User: The target is a nucleic acid binding OB-fold protein (tRNA/helicase-type) from Methanobacterium.

Target sequence: MVRRIQNNKNQGWEEVKDPEDSIWRPEAIGDEISGIYLCKETDVGIYHSNKYTLETDNGEVDVFGSAVLDKKFDDIPIGYEVKIIYQGEKPSKPPKKPFKLFQVFKRSVNPD

Starting nanobody, numbered sequentially along the chain: QVQLVESGGGVVQAGGSLRLSCAASGSTDGVKFSAWYRQAPGNVRRLVAAINDRRGTENYEDSVRGRFTISRDNAENTVSLQMNSLKPEDTAIYYCNVLYRPSTEKHVGRSWGQGTQVTVSS

Modelled complex:
């Protein structure tokens, strides 16, 4: 029996991956994310963007803001459950760039 | 699971300060954020301040920004709210809130304290 000296490509090594920053990156119309809105960070990165953190079933995920999303999040208190559904891009007349569209739902978890 | 006990409320003159404290006990694993809410008579309970457990990010209601400071002491399992430059419109019952998800559960749990009264007189 060839038991099998596994000539592992890794030879018992296990890759240690970089710490993951989980960022929601929708690609197809209907892609969605939902979770509890944990915090908002402003002035993030070189573009001075808002960043919204949701607690999802798979852990914390960041959502970068945009003109569309920022307006919608202004109406959502921290601690609410949030669902975001990607609706595609709307072309703009040049010189404006296309922008992403979203449908956003909120649900309170406060007692009565 | 998580039990919360608030303290530090009372009556104070406008311009004064109070410090609220919230002690957490029980199964405190998996805390996602801690927060203070308030409820004035005839109004709904509203967020005042929140602190995210992992990132330490603080978020404040506009009307209290610069006057109130939320903080956590992980060694004591406490969340505090330092309230400075108090105004009569800050009069409310203040509630401590913790959002948590223990590793054994899929869904988020939430616990509330009993509330502590803050009254600011002119």
């Amino acid at each position: 029996m060839v038991r099998r000296i596994q000539n592992n490509k890794n030879q018992g090594w296990e890759e240690v991956k970089d710490p993951e920053d989980s960022i929601w990156r929708p690609e197809a119309i209907g892609d969605e994310i939902s979770g509890i809105y944990l915090c908002k960070e402003t002035d993030v990165g070189i573009y001075h963007s808002n960043k919204y953190t949701l607690e999802t079933d798979n852990g914390e995920v960041d959502v970068f803001g945009s003109a569309v999303l920022d307006k919608k999040f202004d109406d959502i208190p921290i601690g609410y459950e949030v669902k975001i559904i990607y609706q595609g891009e709307k072309p703009s007349k040049p010189p404006k760039k296309p922008f992403k569209l979203f449908q956003v739902f909120k649900r309170s978890v406060n007692p009565d | 699971q998580v039990q919360l006990v608030e303290s530090g409320g009372g009556v104070v003159q406008a311009g004064g300060s109070l410090r609220l404290s919230c002690a957490a006990s029980g199964s405190t694993d998996g805390v996602k954020f801690s927060a203070w809410y308030r409820q004035a008579p005839g109004n709904v309970r509203r967020l005042v301040a929140a602190i995210n457990d992992r990132r330490g990010t603080e978020n404040y209601e506009d009307s209290v920004r610069g006057r109130f400071t939320i903080s956590r002491d992980n060694a004591e399992n406490t969340v505090s709210l330092q309230m400075n430059s108090l105004k009569p419109e800050d009069t409310a019952i203040y509630y401590c809130n913790v959002l948590y998800r223990p590793s054994t559960e899929k869904h988020v749990g939430r616990s509330w304290g009993q509330g502590t009264q803050v009254t600011v007189s002119s």

Model: The structures and binding effects here are plausible, but all are computed rather than measured.

User: Does R110->K, in the binder's CDR3, strengthen or weaken the complex?

Model: It is predicted to do neither. The arginine hydrogen-bonds to the backbone of target G79, whereas lysine bonds to target V109 and N110 in a loop. The exchange seems even, and the parent sequence stays.

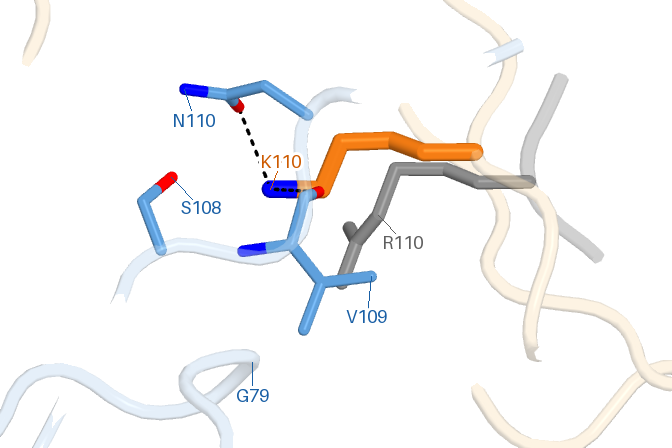
R110->K near target G79, V109 and N110, with the old side chain gray, the new one orange and target residues blue. Dashes in these pictures mark polar contacts in a single prediction; some don't hold up in repeat predictions, and the text doesn't count them.

User: Comment on whether R101->Y, also in CDR3, favours or disfavours binding.

Model: It disfavours predicted binding and is dropped. R101 forms a salt bridge with target E55 and a hydrogen bond to the backbone of target T56. The tyrosine variant cannot be placed reliably, perhaps because a bulky ring suits this polar spot poorly.

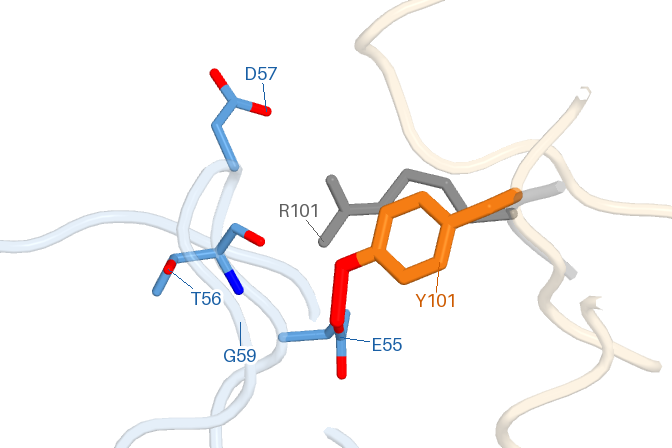
R101->Y beside target E55, T56 and D57.

User: Would you expect T57->L in CDR2, with V108->R in CDR3, to help the binder engage?

Model: No, the pair should hinder engagement, so it is discarded. T57 rests against target C39, and V108 against the hydrophobic target I36. Extra bulk at the first site or charge at the second could be responsible, but the variant's placement is uncertain and neither mutation is tested alone.

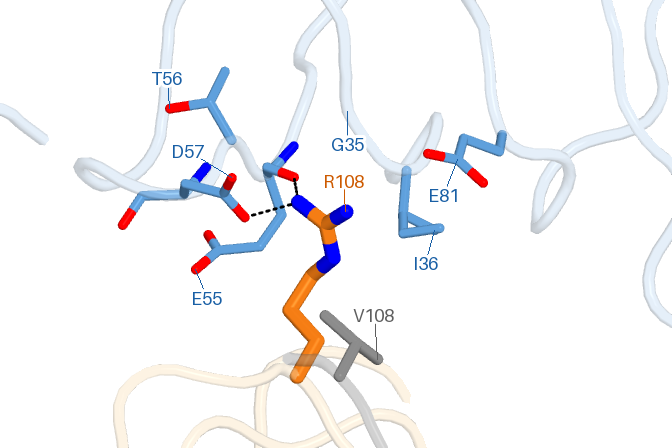
V108->R near target I36, E55 and D57.

User: Where does R101->K stand relative to the parent sequence?

Model: Level in predicted binding, so it is not adopted. Lysine, also flexible and positive, preserves the links to target E55 and T56 and adds one to the D57 backbone. Elsewhere, binder K32 gains a salt bridge with target E60, while binder N59 leaves target C39.

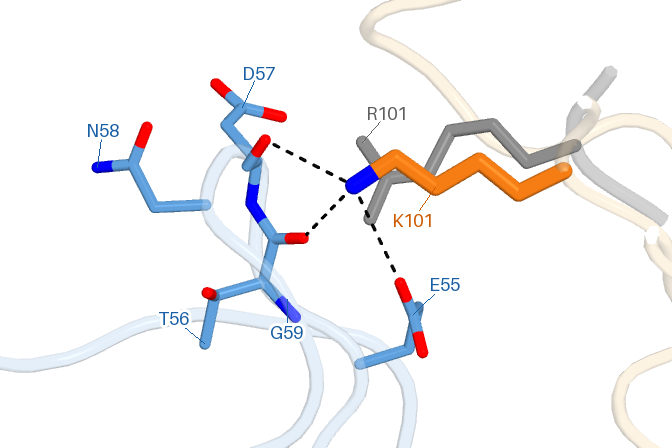
R101->K beside target E55, T56 and D57.

User: Label F33->S in CDR1, combined with N59->D in CDR2, as gain, loss or neutral.

Model: Neutral, as modelled. F33 covers target L38, I78 and G79, whereas serine reaches only L38, bonding to its backbone. N59 touches target C39 and I78 and bonds to the K40 backbone; aspartate simply lies against K40. The binder also shifts, moving its L99 from target I36 to L38 and G79, which may offset the losses. The parent sequence stays.

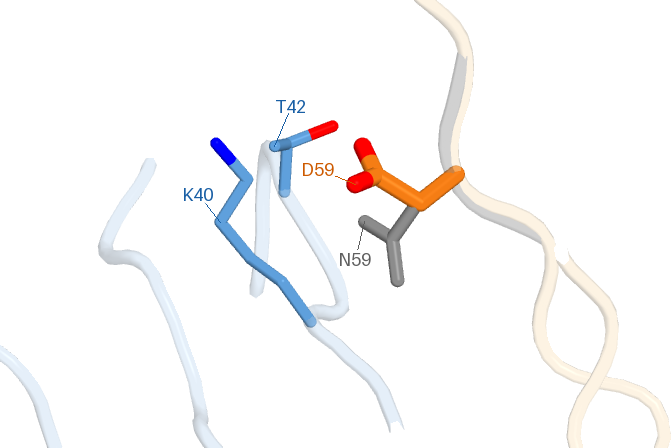
N59->D near target K40 and T42, with the old binder laid onto the new pose.

User: Does R101->D strengthen or weaken the complex?

Model: Neither, in the prediction, and it is not kept. The salt bridge to target E55 and the bond to T56 disappear, leaving one negative charge near another. The contacts do not explain this tolerance, but it suggests that tyrosine's problem is shape rather than lost charge.

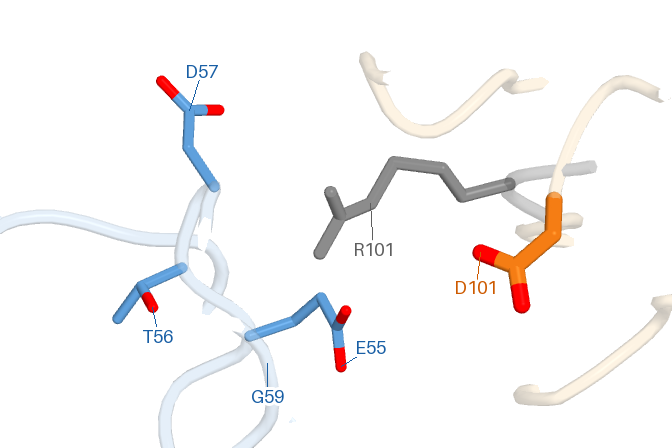
R101->D beside target E55, T56 and D57.

User: Does N59->W favour or disfavour binding?

Model: It disfavours computed binding and is set aside. Tryptophan still meets target I78 but gives up C39 and the hydrogen bond to the K40 backbone. A small amide probably fits this strand better than a large ring, even though binder R55 gains a bond to target T53.

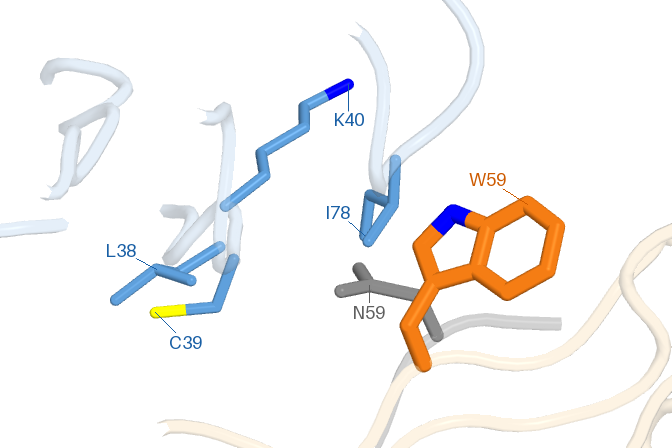
N59->W near target C39, K40 and I78.

User: Would you expect R55->D, in CDR2, to help engagement?

Model: No, it should hinder it, and R55 stays. Although close to the positive target K51, the arginine forms salt bridges with target E41, E60 and D62. Aspartate would likely be repelled by this acidic cluster, and no dependable binding arrangement emerges.

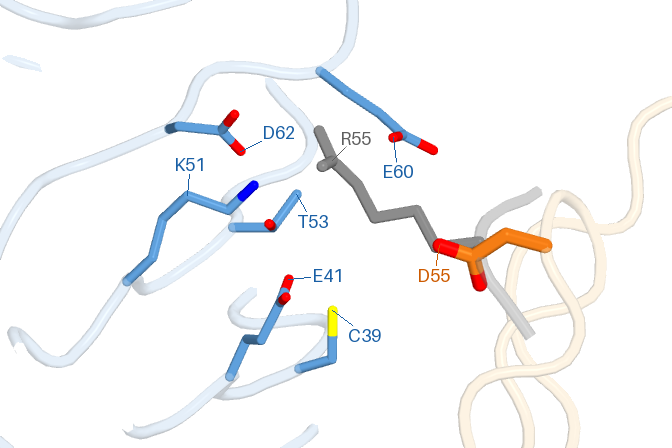
R55->D with target E41, K51, E60 and D62.

User: Where does R55->G together with R110->Q stand against the parent sequence?

Model: Behind it in predicted binding, so neither is kept. Glycine has no side chain to reach the target's acidic cluster, and glutamine replaces the arginine that bonds to target G79. The variant's position on the target is unresolved, and this round cannot separate the two effects.

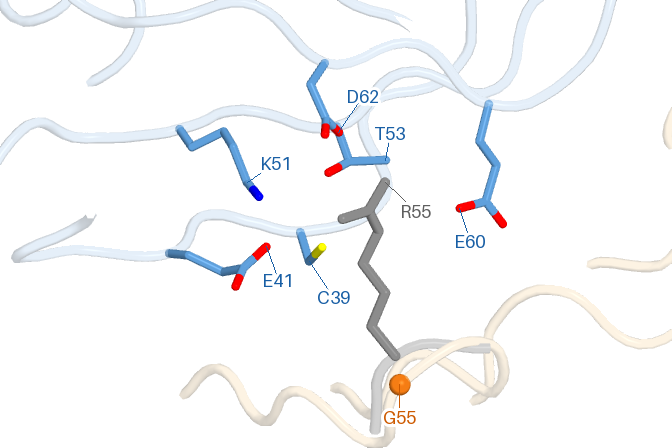
R55->G near target E41, E60 and D62, with the variant laid onto the earlier design's pose.

User: Is R55->G alone a gain, a loss or neutral?

Model: A predicted loss, also discarded. With the salt bridges gone, position 55 makes no consistent contact. The binder shifts, and its N52, T57 and N59 all leave target C39, despite new contacts elsewhere. R55 therefore seems to anchor CDR2, and its removal could suffice to explain the previous round.

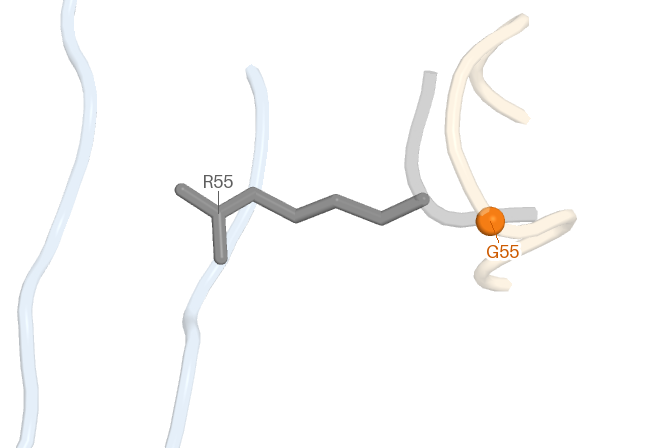
R55->G with the old binder laid onto the new pose and no target residue close enough to draw.

User: Does N52->S, in CDR2, strengthen or weaken the complex?

Model: It is predicted to strengthen it, and this variant becomes the parent sequence. Serine touches target C39 just as asparagine does, while binder R55 trades its salt bridge with target E60 for a hydrogen bond to T53. The smaller residue may let the loop settle better, though the contacts give no clear reason.

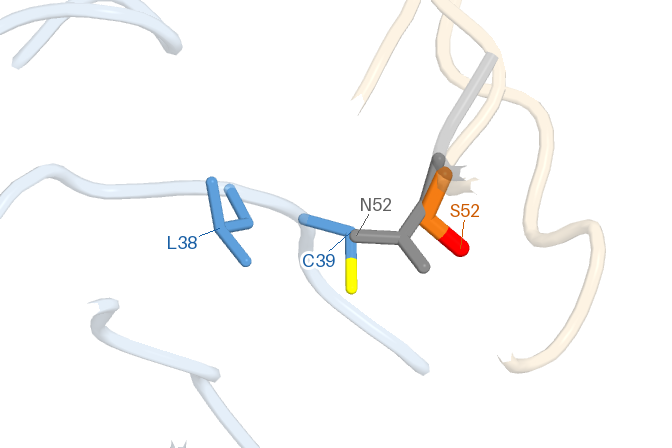
N52->S beside target L38 and C39.

User: Comment on whether N59->D, without the F33 mutation, favours or disfavours binding.

Model: It disfavours modelled binding, so N59 stays. Aspartate retains target I78 but loses C39 and the K40 backbone bond, possibly because it lacks the amide's hydrogen-bond donor. Binder L47 also leaves I78, and gains elsewhere apparently do not compensate. Its earlier neutral result comes with F33->S, a different parent sequence and a shifted pose.

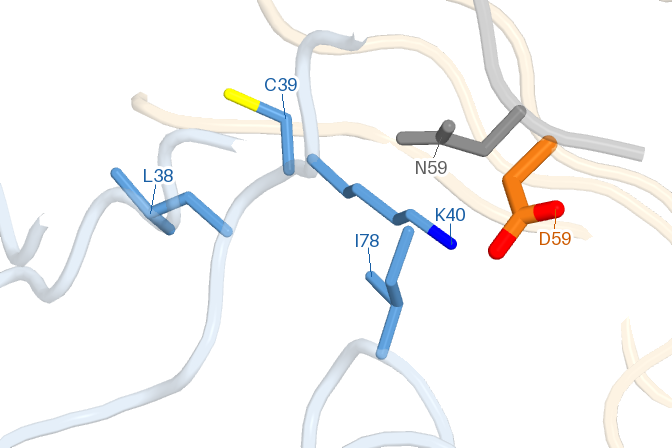
N59->D near target C39, K40 and I78.

User: Would you expect R54->V with T57->A, both in CDR2, to help?

Model: No, they should hinder engagement, and both are dropped. In the parent sequence, R54 forms salt bridges with target D21 and E60, and T57 lies against target C39 and E41. Valine removes the charge and alanine offers less surface. Either might matter, and the resulting complex is too uncertain to read.

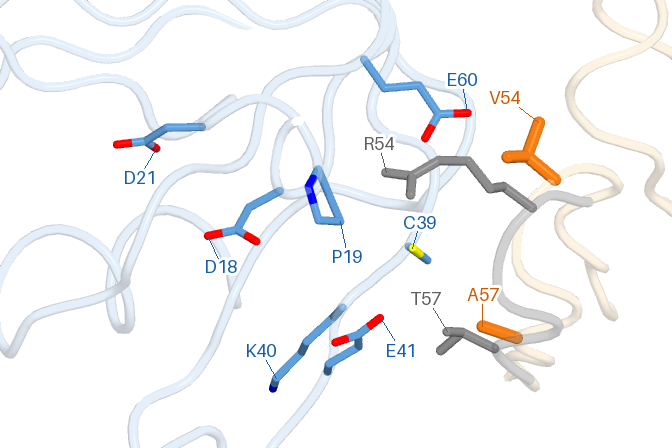
R54->V and T57->A near target D21, C39, E41 and E60.

User: Where does R110->N stand relative to the parent sequence?

Model: Ahead in predicted binding, so it is carried forward. The bond to target G79 goes, and the binder's asparagine only grazes target V109 and N110, while binder R101 gains contact with target D57. A short, neutral side chain may be easier to accommodate here than arginine or lysine, but such light contacts explain little.

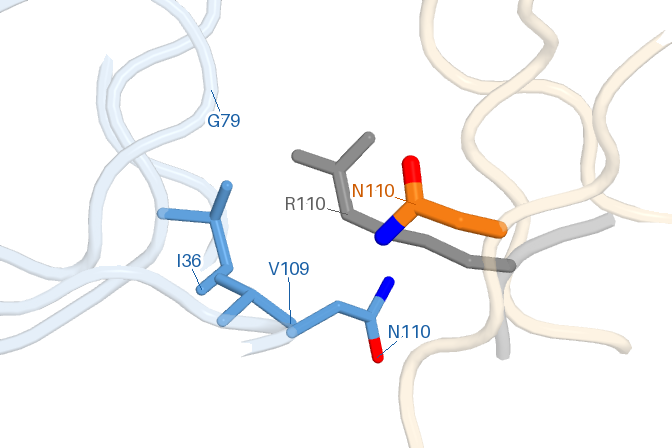
R110->N near target G79, V109 and N110.

User: Label L99->I, in CDR3, as gain, loss or neutral.

Model: A large predicted loss, so L99 stays. Leucine sits against target I36, whereas isoleucine only brushes I36 and G79. Binder R101 also loses close contact with target E55 and D57, and binder K32 with target L38. Isoleucine is similarly hydrophobic but branches nearer the backbone, which may unsettle the loop.

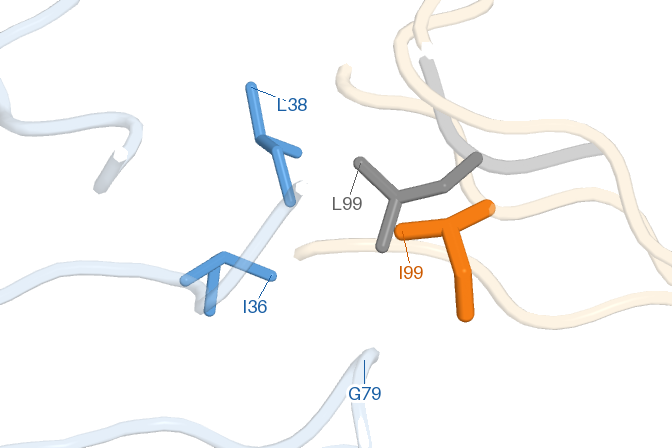
L99->I near target I36, L38 and G79.

User: Does R54->V alone strengthen or weaken the complex?

Model: It is predicted to weaken it greatly and is rejected. R54 lies along target E60 and forms a salt bridge with it. Short, uncharged valine cannot supply that pairing, and no trustworthy placement is found. This suggests that the arginine matters even with T57 intact.

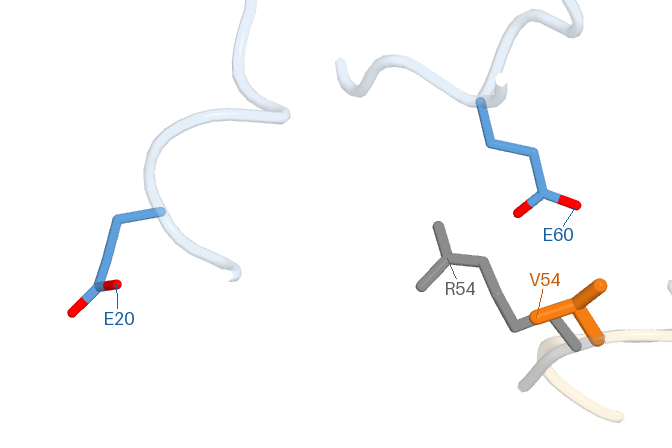
R54->V near target E20 and E60.

User: Does F33->V in CDR1, with G109->L in CDR3, favour or disfavour binding?

Model: The pair favours predicted binding and is kept. Valine retains target L38 but gives up the ring's contacts with I78 and G79, and binder N59 leaves target C39. Neither glycine nor leucine at binder position 109 contacts the target consistently. The contacts do not explain the gain, and neither mutation can be credited alone.

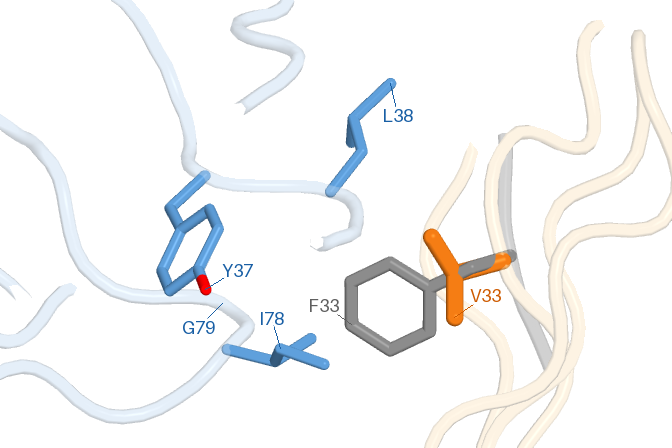
F33->V near target L38, I78 and G79.

User: Which design is best overall?

Model: The one carrying F33->V, N52->S, G109->L and R110->N. Its predicted binding is far better than that of the starting design, with moderate confidence in the modelled interface.

Final sequence: QVQLVESGGGVVQAGGSLRLSCAASGSTDGVKVSAWYRQAPGNVRRLVAAISDRRGTENYEDSVRGRFTISRDNAENTVSLQMNSLKPEDTAIYYCNVLYRPSTEKHVLNSWGQGTQVTVSS

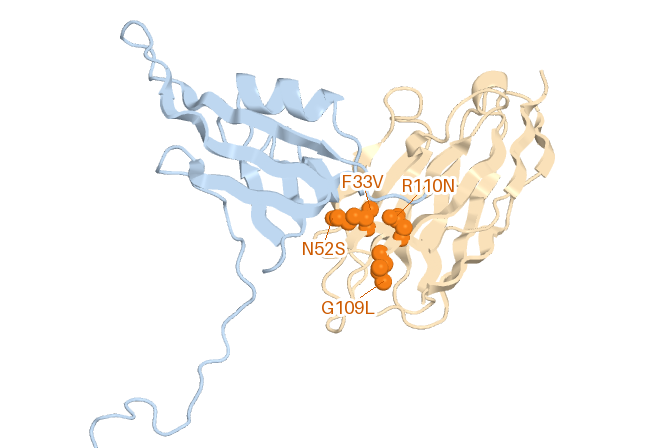
The final complex, with the target pale blue, the binder pale orange and side chains that differ from the start as orange spheres.

User: What does this target want from a binder?

Model: The predictions favour arginines at binder positions 54 and 55, facing the target's acidic D21, E41, E60 and D62. Binder K32 adds salt bridges to target E55 and E60, though it is never varied. Binder R101 also pairs with E55, but lysine or aspartate does about as well there.

Along target C39 and K40, the predictions favour small polar residues: binder S52, T57 and N59, the last bonding to the backbone. The target's hydrophobic I36, L38 and I78 meet binder V108, V33 and L47, respectively, with V33 supported only in combination with L109. Leucine is preferred at binder position 99, although it makes no clear contact in the final model, and asparagine at 110.

The changes predicted to be best avoided are removing the positive charge at 54 or 55, large rings at 59 or 101, aspartate alone at 59, isoleucine at 99, and combining leucine at 57 with arginine at 108.